Scientist: The target is the bacterial pyrroloquinoline quinone biosynthesis peptide chaperone PqqD: MNKGVIMGSLINLGKKYSLSPNLVVREIEGEVIIIPLTSGVGDMEEALFTLNPTGLAIWQRLDGKKSVREIIQELVNEYDASREEIEEDVVGLLEELYQRKLIVEEEG

The starting design is an 88-residue minibinder: SPPTWVDLLELVRDFMREFRKRPGATFEAFKIELREFIEENIPPSLKENFAVLYDLLETFPGDGAIEYIQDVHEQILELMKRKEAAAQ

The predicted pose of the binder on its target:
Amino acid sequence: MNKGVIMGSLINLGKKYSLSPNLVVREIEGEVIIIPLTSGVGDMEEALFTLNPTGLAIWQRLDGKKSVREIIQELVNEYDASREEIEEDVVGLLEELYQRKLIVEEEG
Amino acid sequence: SPPTWVDLLELVRDFMREFRKRPGATFEAFKIELREFIEENIPPSLKENFAVLYDLLETFPGDGAIEYIQDVHEQILELMKRKEAAAQ
């Protein structure tokens, strides 16, 4: 957090991330909904998290085997958007997922 | 006219609110009665849309689960209301 050159980002492009094991993931009427099963009892703010199509594409690549940099490269190869836009979307989503404890950083 | 998806979500929300007003409401009774309510009141073609509630009932540990499940359901209802409004 306090490294000076990475403002507001906790996501390391060289690291791998995987899904938290304690989630309910369901599609309801075209919306992909993610609900943590951990101790959120009494949390009246948004307990569930939703994914748009771009978010779903990123989510589906969080397998603990690809680094963030590799995920960005795959999406650059598949989508007609600049690398900068894709990187911003990937890092932003992963940071949000990480803060909500929906993903975990893999060690190695 | 037939009930909309949002009407059915509201029906289930109202069931949960009424259940919680009962003295001695337990999670075990909640699990049974919520399933029965959905079976009796939700068309078979739409019961799969309530699968998230069943997942939570089967996997969420311990006390306080009713409040969490109710909160999740109400957030799903609000999401669907926004989606329906945006489609207008």

How does it sit?

Colleague: Every structure and binding effect here is computed, not measured. The binder lays mainly helices 3 and 4 against the target's strands and loops, covering hydrophobic Val24, Ile28, Ile35 and Leu37 and pairing charges with Arg26 and Glu31.

Scientist: What happens with E48R/L79Y?

Colleague: Binder Glu48 in helix 3 forms a salt bridge with target Arg26, and Leu79 in helix 4 rests against target Glu31. The pair is predicted to impair binding, so the starting design remains the current lead. No reliable pose emerges. Arginine facing arginine may repel, but neither replacement is tested alone.

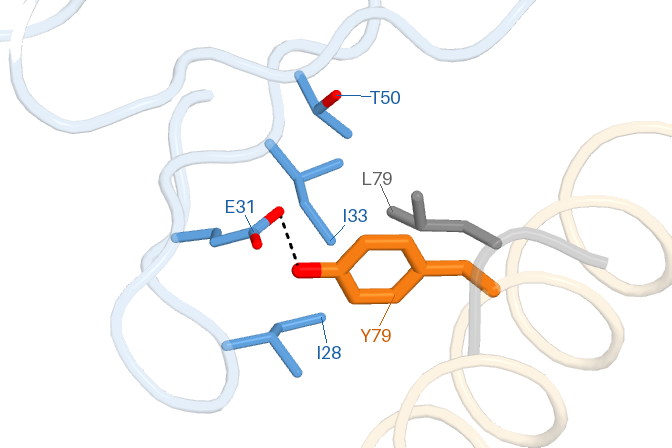
L79Y beside target Ile28, Glu31, Ile33 and Thr50, with the old side chain gray, the new one orange and target residues blue. These views use one predicted model apiece and draw its polar contacts as dashes; some don't hold up in repeat predictions, and the text doesn't count them.

Scientist: And T59K?

Colleague: Binder Thr59 in helix 3 grazes target Val24 and Leu37. Predicted affinity is higher, making this candidate the current lead. Lys59 lies against Leu37, and binder Phe60 gains contact with target Ser39. Lysine's long hydrocarbon stem probably reaches the leucine more easily.

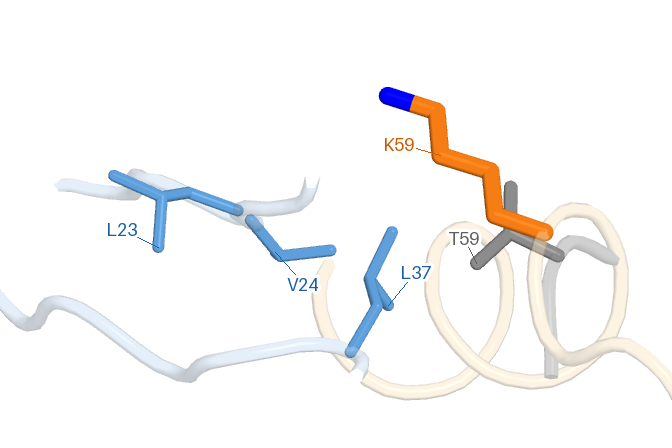
T59K with target Leu23, Val24 and Leu37.

Scientist: What about Y68L?

Colleague: Binder Tyr68 in helix 4 sits against target Ile35, Met44 and Ala47 and hydrogen-bonds to the backbone of Pro36. The replacement is predicted to diminish binding sharply. Its pose is uncertain, but leucine plausibly cannot fill the ring's space.

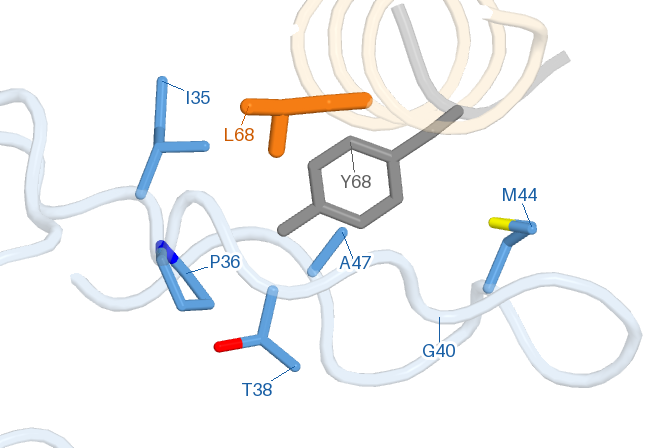
Y68L laid onto the earlier design's pose, with target Ile35, Pro36, Met44 and Ala47.

Scientist: How does W5L fare?

Colleague: Binder Trp5 in helix 1 touches target Glu29. This candidate comes out ahead in the prediction and becomes the current lead. Leu5 keeps that contact, binder Asn49 gains target Ile28, and binder Phe60 loses target Thr38 and Ser39. A smaller side chain may let its neighbours settle differently, though the contacts give no clear explanation.

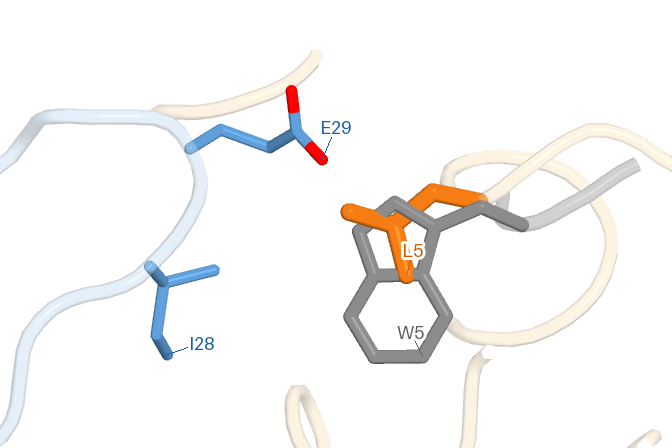
W5L with target Ile28 and Glu29.

Scientist: What does K83E do?

Colleague: Binder Lys83 in helix 4 touches target Glu29 and Glu31, hydrogen-bonding to the former's backbone and forming a salt bridge with the latter. Predicted affinity is far lower. Glu83 still touches Glu31, but both bonds disappear, and the neighbouring negative charges probably repel.

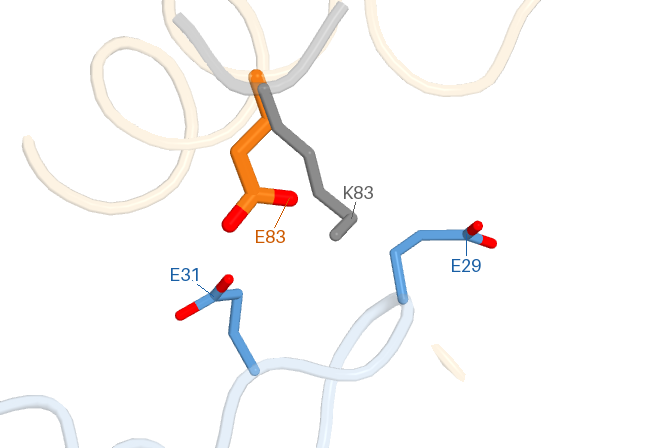
K83E with target Glu29 and Glu31.

Scientist: And G64F/M80F?

Colleague: Binder Gly64, in a loop, has no lasting target contact, while Met80 in helix 4 covers target Ile28, Glu29 and Glu31. Predicted binding is about the same, so the current lead stays. Phe64 grazes target Val41, and Phe80 keeps methionine's partners. Target Glu29 gains a hydrogen bond from binder Asn49 but loses packing against binder Lys83, perhaps an even trade.

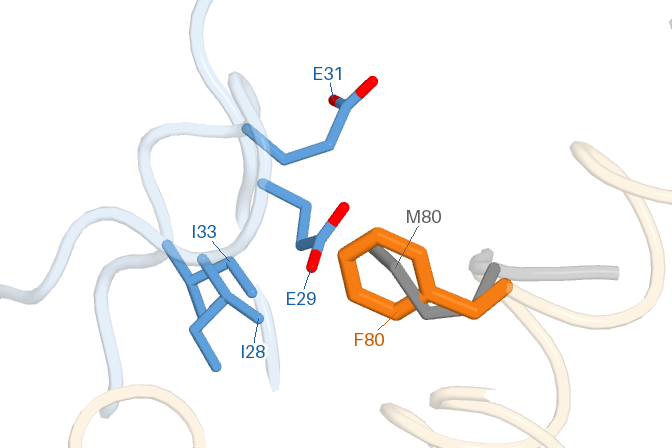
M80F with target Ile28, Glu29, Glu31 and Ile33.

Scientist: What about L56E?

Colleague: Binder Leu56 in helix 3 lightly brushes target Val24, Ile35 and Leu37. The replacement is predicted to be very harmful. Glu56 presses against Val24 and Leu37, and the binder shifts: its Asp55 loses target Val24 and Arg26, and its Tyr68 loses target Ile35. Burying a charge on this hydrophobic patch is probably costly, because the charge must give up its surrounding water.

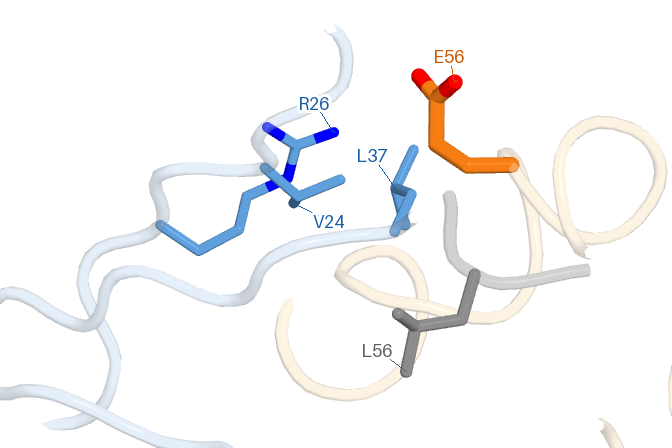
L56E, with the old binder laid onto the new pose, beside target Val24, Arg26 and Leu37.

Scientist: How does F60L/D71A fare?

Colleague: Binder Phe60, in a loop, rests on target Leu37, and Asp71 in helix 4 skims target Met44, Glu45 and Ala47. Together the replacements are predicted to boost binding, and both join the current lead. Leu60 keeps Leu37, Ala71 settles against Met44, and binder Gln75 gains a hydrogen bond to Met44's backbone. Removing an acid near Glu45 may let that target loop approach, but the credit cannot be divided.

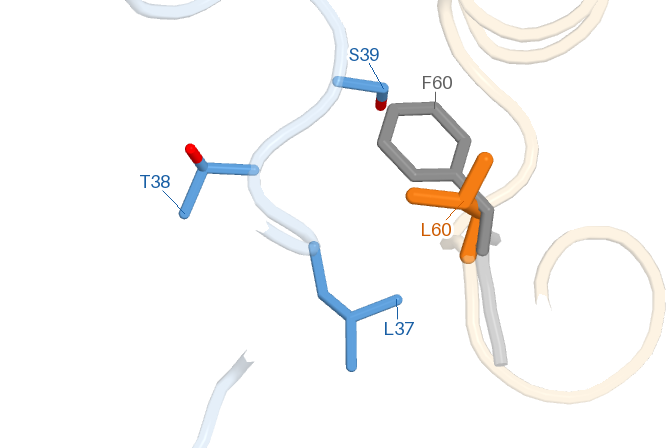
F60L with target Leu37, Thr38 and Ser39.

Scientist: And D55Q/G64H?

Colleague: Binder Asp55 in helix 3 touches target Val24 and forms a salt bridge with Arg26, while binder Gly64 has no regular partner. This candidate comes out behind in the prediction. Gln55 keeps only Val24, and His64 finds no steady contact. The lost charge pair is the likely cause, though two positions change.

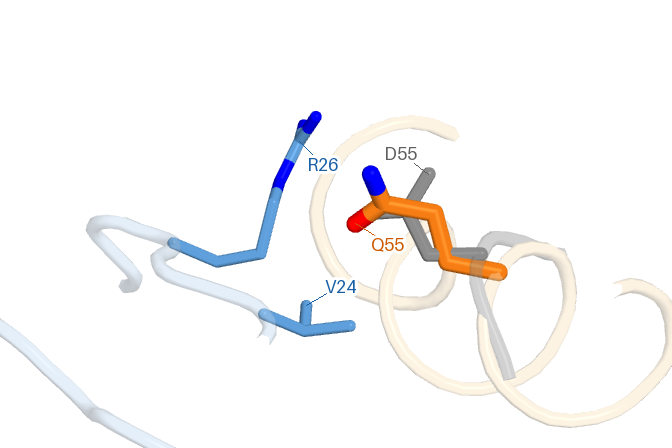
D55Q with target Val24 and Arg26.

Scientist: What does D55Y do?

Colleague: It replaces the same aspartate, facing target Val24 and Arg26, and is predicted to impair binding. Tyr55 touches target Val24 and Leu37, but the extra packing apparently cannot make up for the salt bridge.

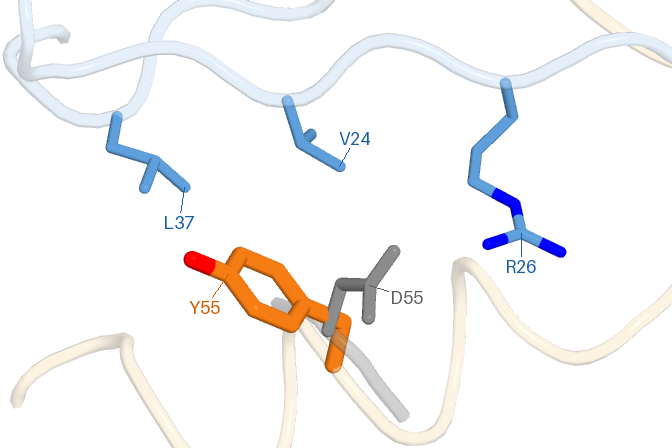
D55Y with target Val24, Arg26 and Leu37.

Scientist: What about D63V?

Colleague: Binder Asp63, in a loop, only just reaches target Ser39. The replacement is predicted to be harmless, without a gain, and is not kept. Val63 makes no lasting contact, suggesting this position contributes little.

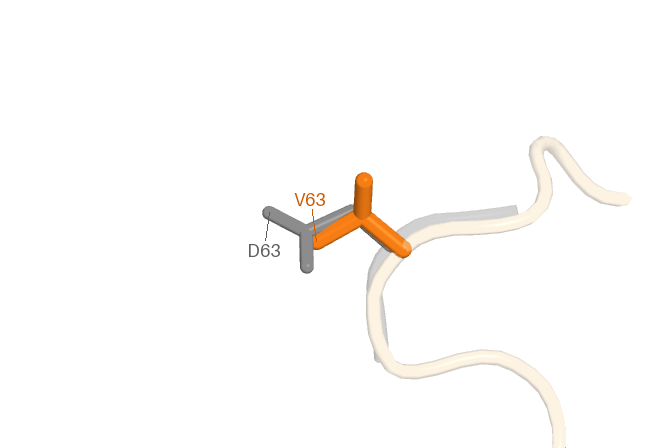
D63V, with no target residue close enough to draw.

Scientist: And Y68Q/V72E?

Colleague: Binder Tyr68 meets target Ile35, Pro36, Met44 and Ala47, and Val72, a helical turn along, also covers Ile35. This candidate comes out far behind in the prediction. Gln68 merely grazes Pro36, Glu72 sits against Ile35, the pose moves, and binder Gln75 loses its bond to Met44. Losing the ring and putting a charge on isoleucine could both contribute.

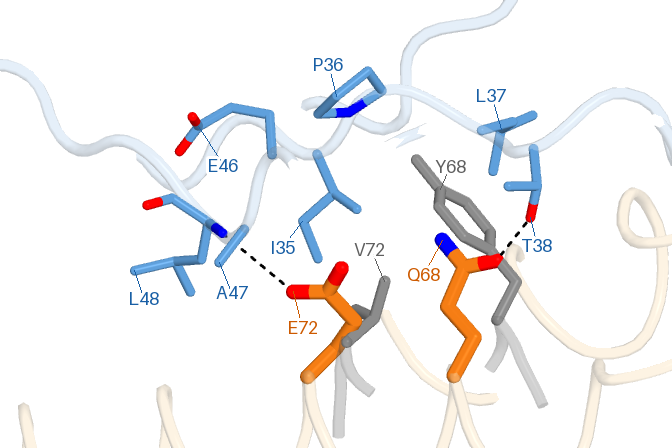
Y68Q/V72E with target residues including Ile35, Pro36, Leu37 and Ala47.

Scientist: How does Y68F fare?

Colleague: The binder's tyrosine has that same packing, plus its hydrogen bond to target Pro36. Predicted affinity is essentially unchanged, so tyrosine stays. Phe68 loses the bond but contacts target Ile35, Leu37, Val41, Gly42, Met44 and Ala47. The aromatic ring seems to matter more than the hydroxyl, whose loss broader packing may offset.

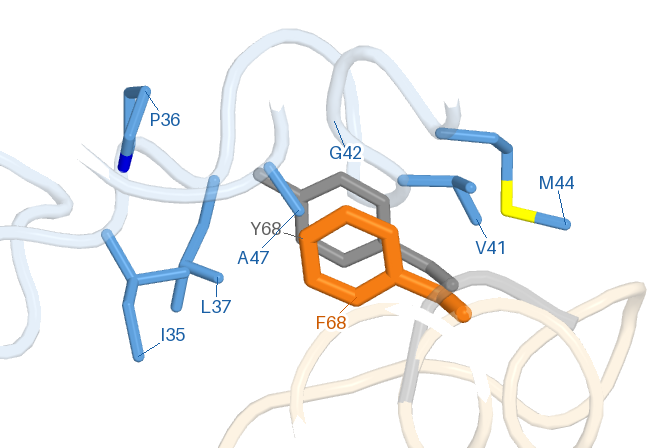
Y68F with target Ile35, Pro36, Leu37, Val41, Gly42, Met44 and Ala47.

Scientist: What does A51E do?

Colleague: Binder Ala51 in helix 3 touches target Arg26. The candidate comes out level in the prediction and is not carried forward. Glu51 forms a salt bridge with Arg26, which may add little because binder Asp55 already pairs with it.

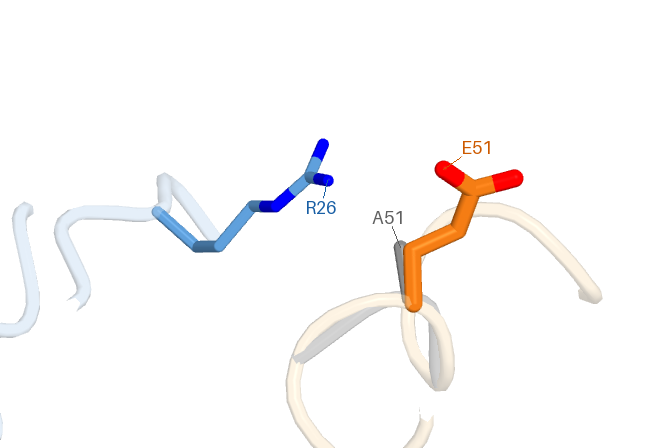
A51E with target Arg26.

Scientist: And L60S/M80F?

Colleague: Binder Leu60 rests on target Leu37, and Met80 on target Ile28, Glu29 and Glu31. The pair is predicted to be neutral, leaving the current lead in place. Ser60 scarcely reaches Leu37, while Phe80 keeps methionine's partners. Binder Leu56 gains target Ile35, and Glu29 again trades packing with binder Lys83 for a hydrogen bond with binder Asn49. These changes may cancel.

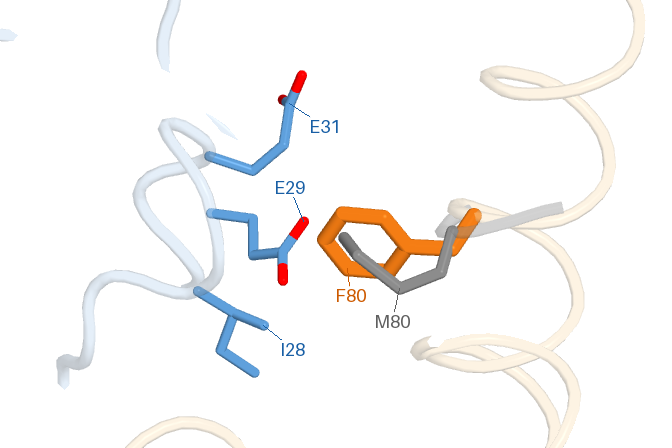
M80F with target Ile28, Glu29 and Glu31.

Scientist: What about V52I/Y68V?

Colleague: Binder Val52 in helix 3 touches target Arg26, while Tyr68 meets target Ile35, Pro36, Met44 and Ala47. Predicted affinity is lower. Ile52 spreads across target Val24, Arg26 and Ile35, but Val68 only brushes target Val41 and Met44. The missing ring is the likelier cause, given Y68L, and the effect of V52I alone is unknown.

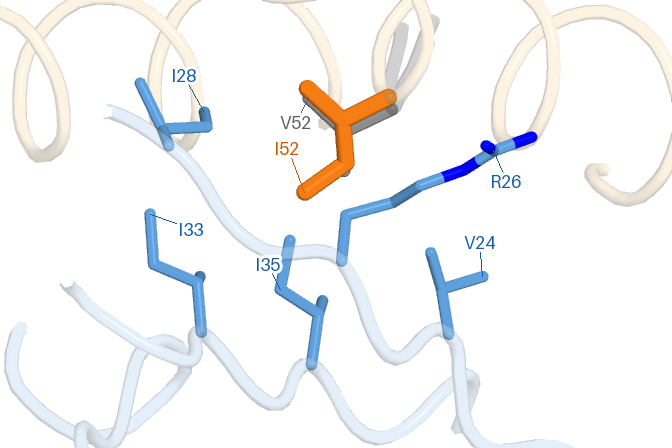
V52I with target Val24, Arg26, Ile28, Ile33 and Ile35.

Scientist: Which design is best overall?

Colleague: The one carrying W5L/T59K/F60L/D71A, which comes out far ahead of the start in the prediction and has a confidently modelled interface. Its sequence is: SPPTLVDLLELVRDFMREFRKRPGATFEAFKIELREFIEENIPPSLKENFAVLYDLLEKLPGDGAIEYIQAVHEQILELMKRKEAAAQ

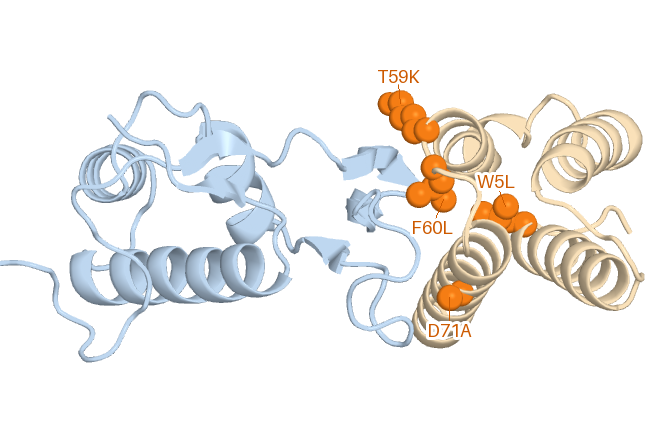
The whole final complex, with the target pale blue, the binder pale orange and side chains differing from the start as orange spheres.

Scientist: So what does this target want from a binder?

Colleague: The predictions favor an aromatic ring, tyrosine or phenylalanine, at binder position 68, against target Ile35, Met44 and Ala47. They also favor complementary charges: binder Asp55 opposite target Arg26, and binder Lys83 opposite target Glu31.

Around those, they favor nonpolar packing. Binder Leu56 and Val72 and the stem of Lys59 face the target's Val24, Ile35 and Leu37 patch, while binder Ile76 and Met80 cover target Ile28. Binder Gln75 hydrogen-bonds to the backbone of the target's Met44 loop. Leucine is preferred to tryptophan at binder position 5, and Leu60 with Ala71 is favored as a pair.

Binder positions 51, 60, 63, 64 and 80 appear to tolerate some change. The predictions argue against removing the ring at 68, giving up the salt bridge at 55, or placing an acid at 56 or 83, and possibly at 72.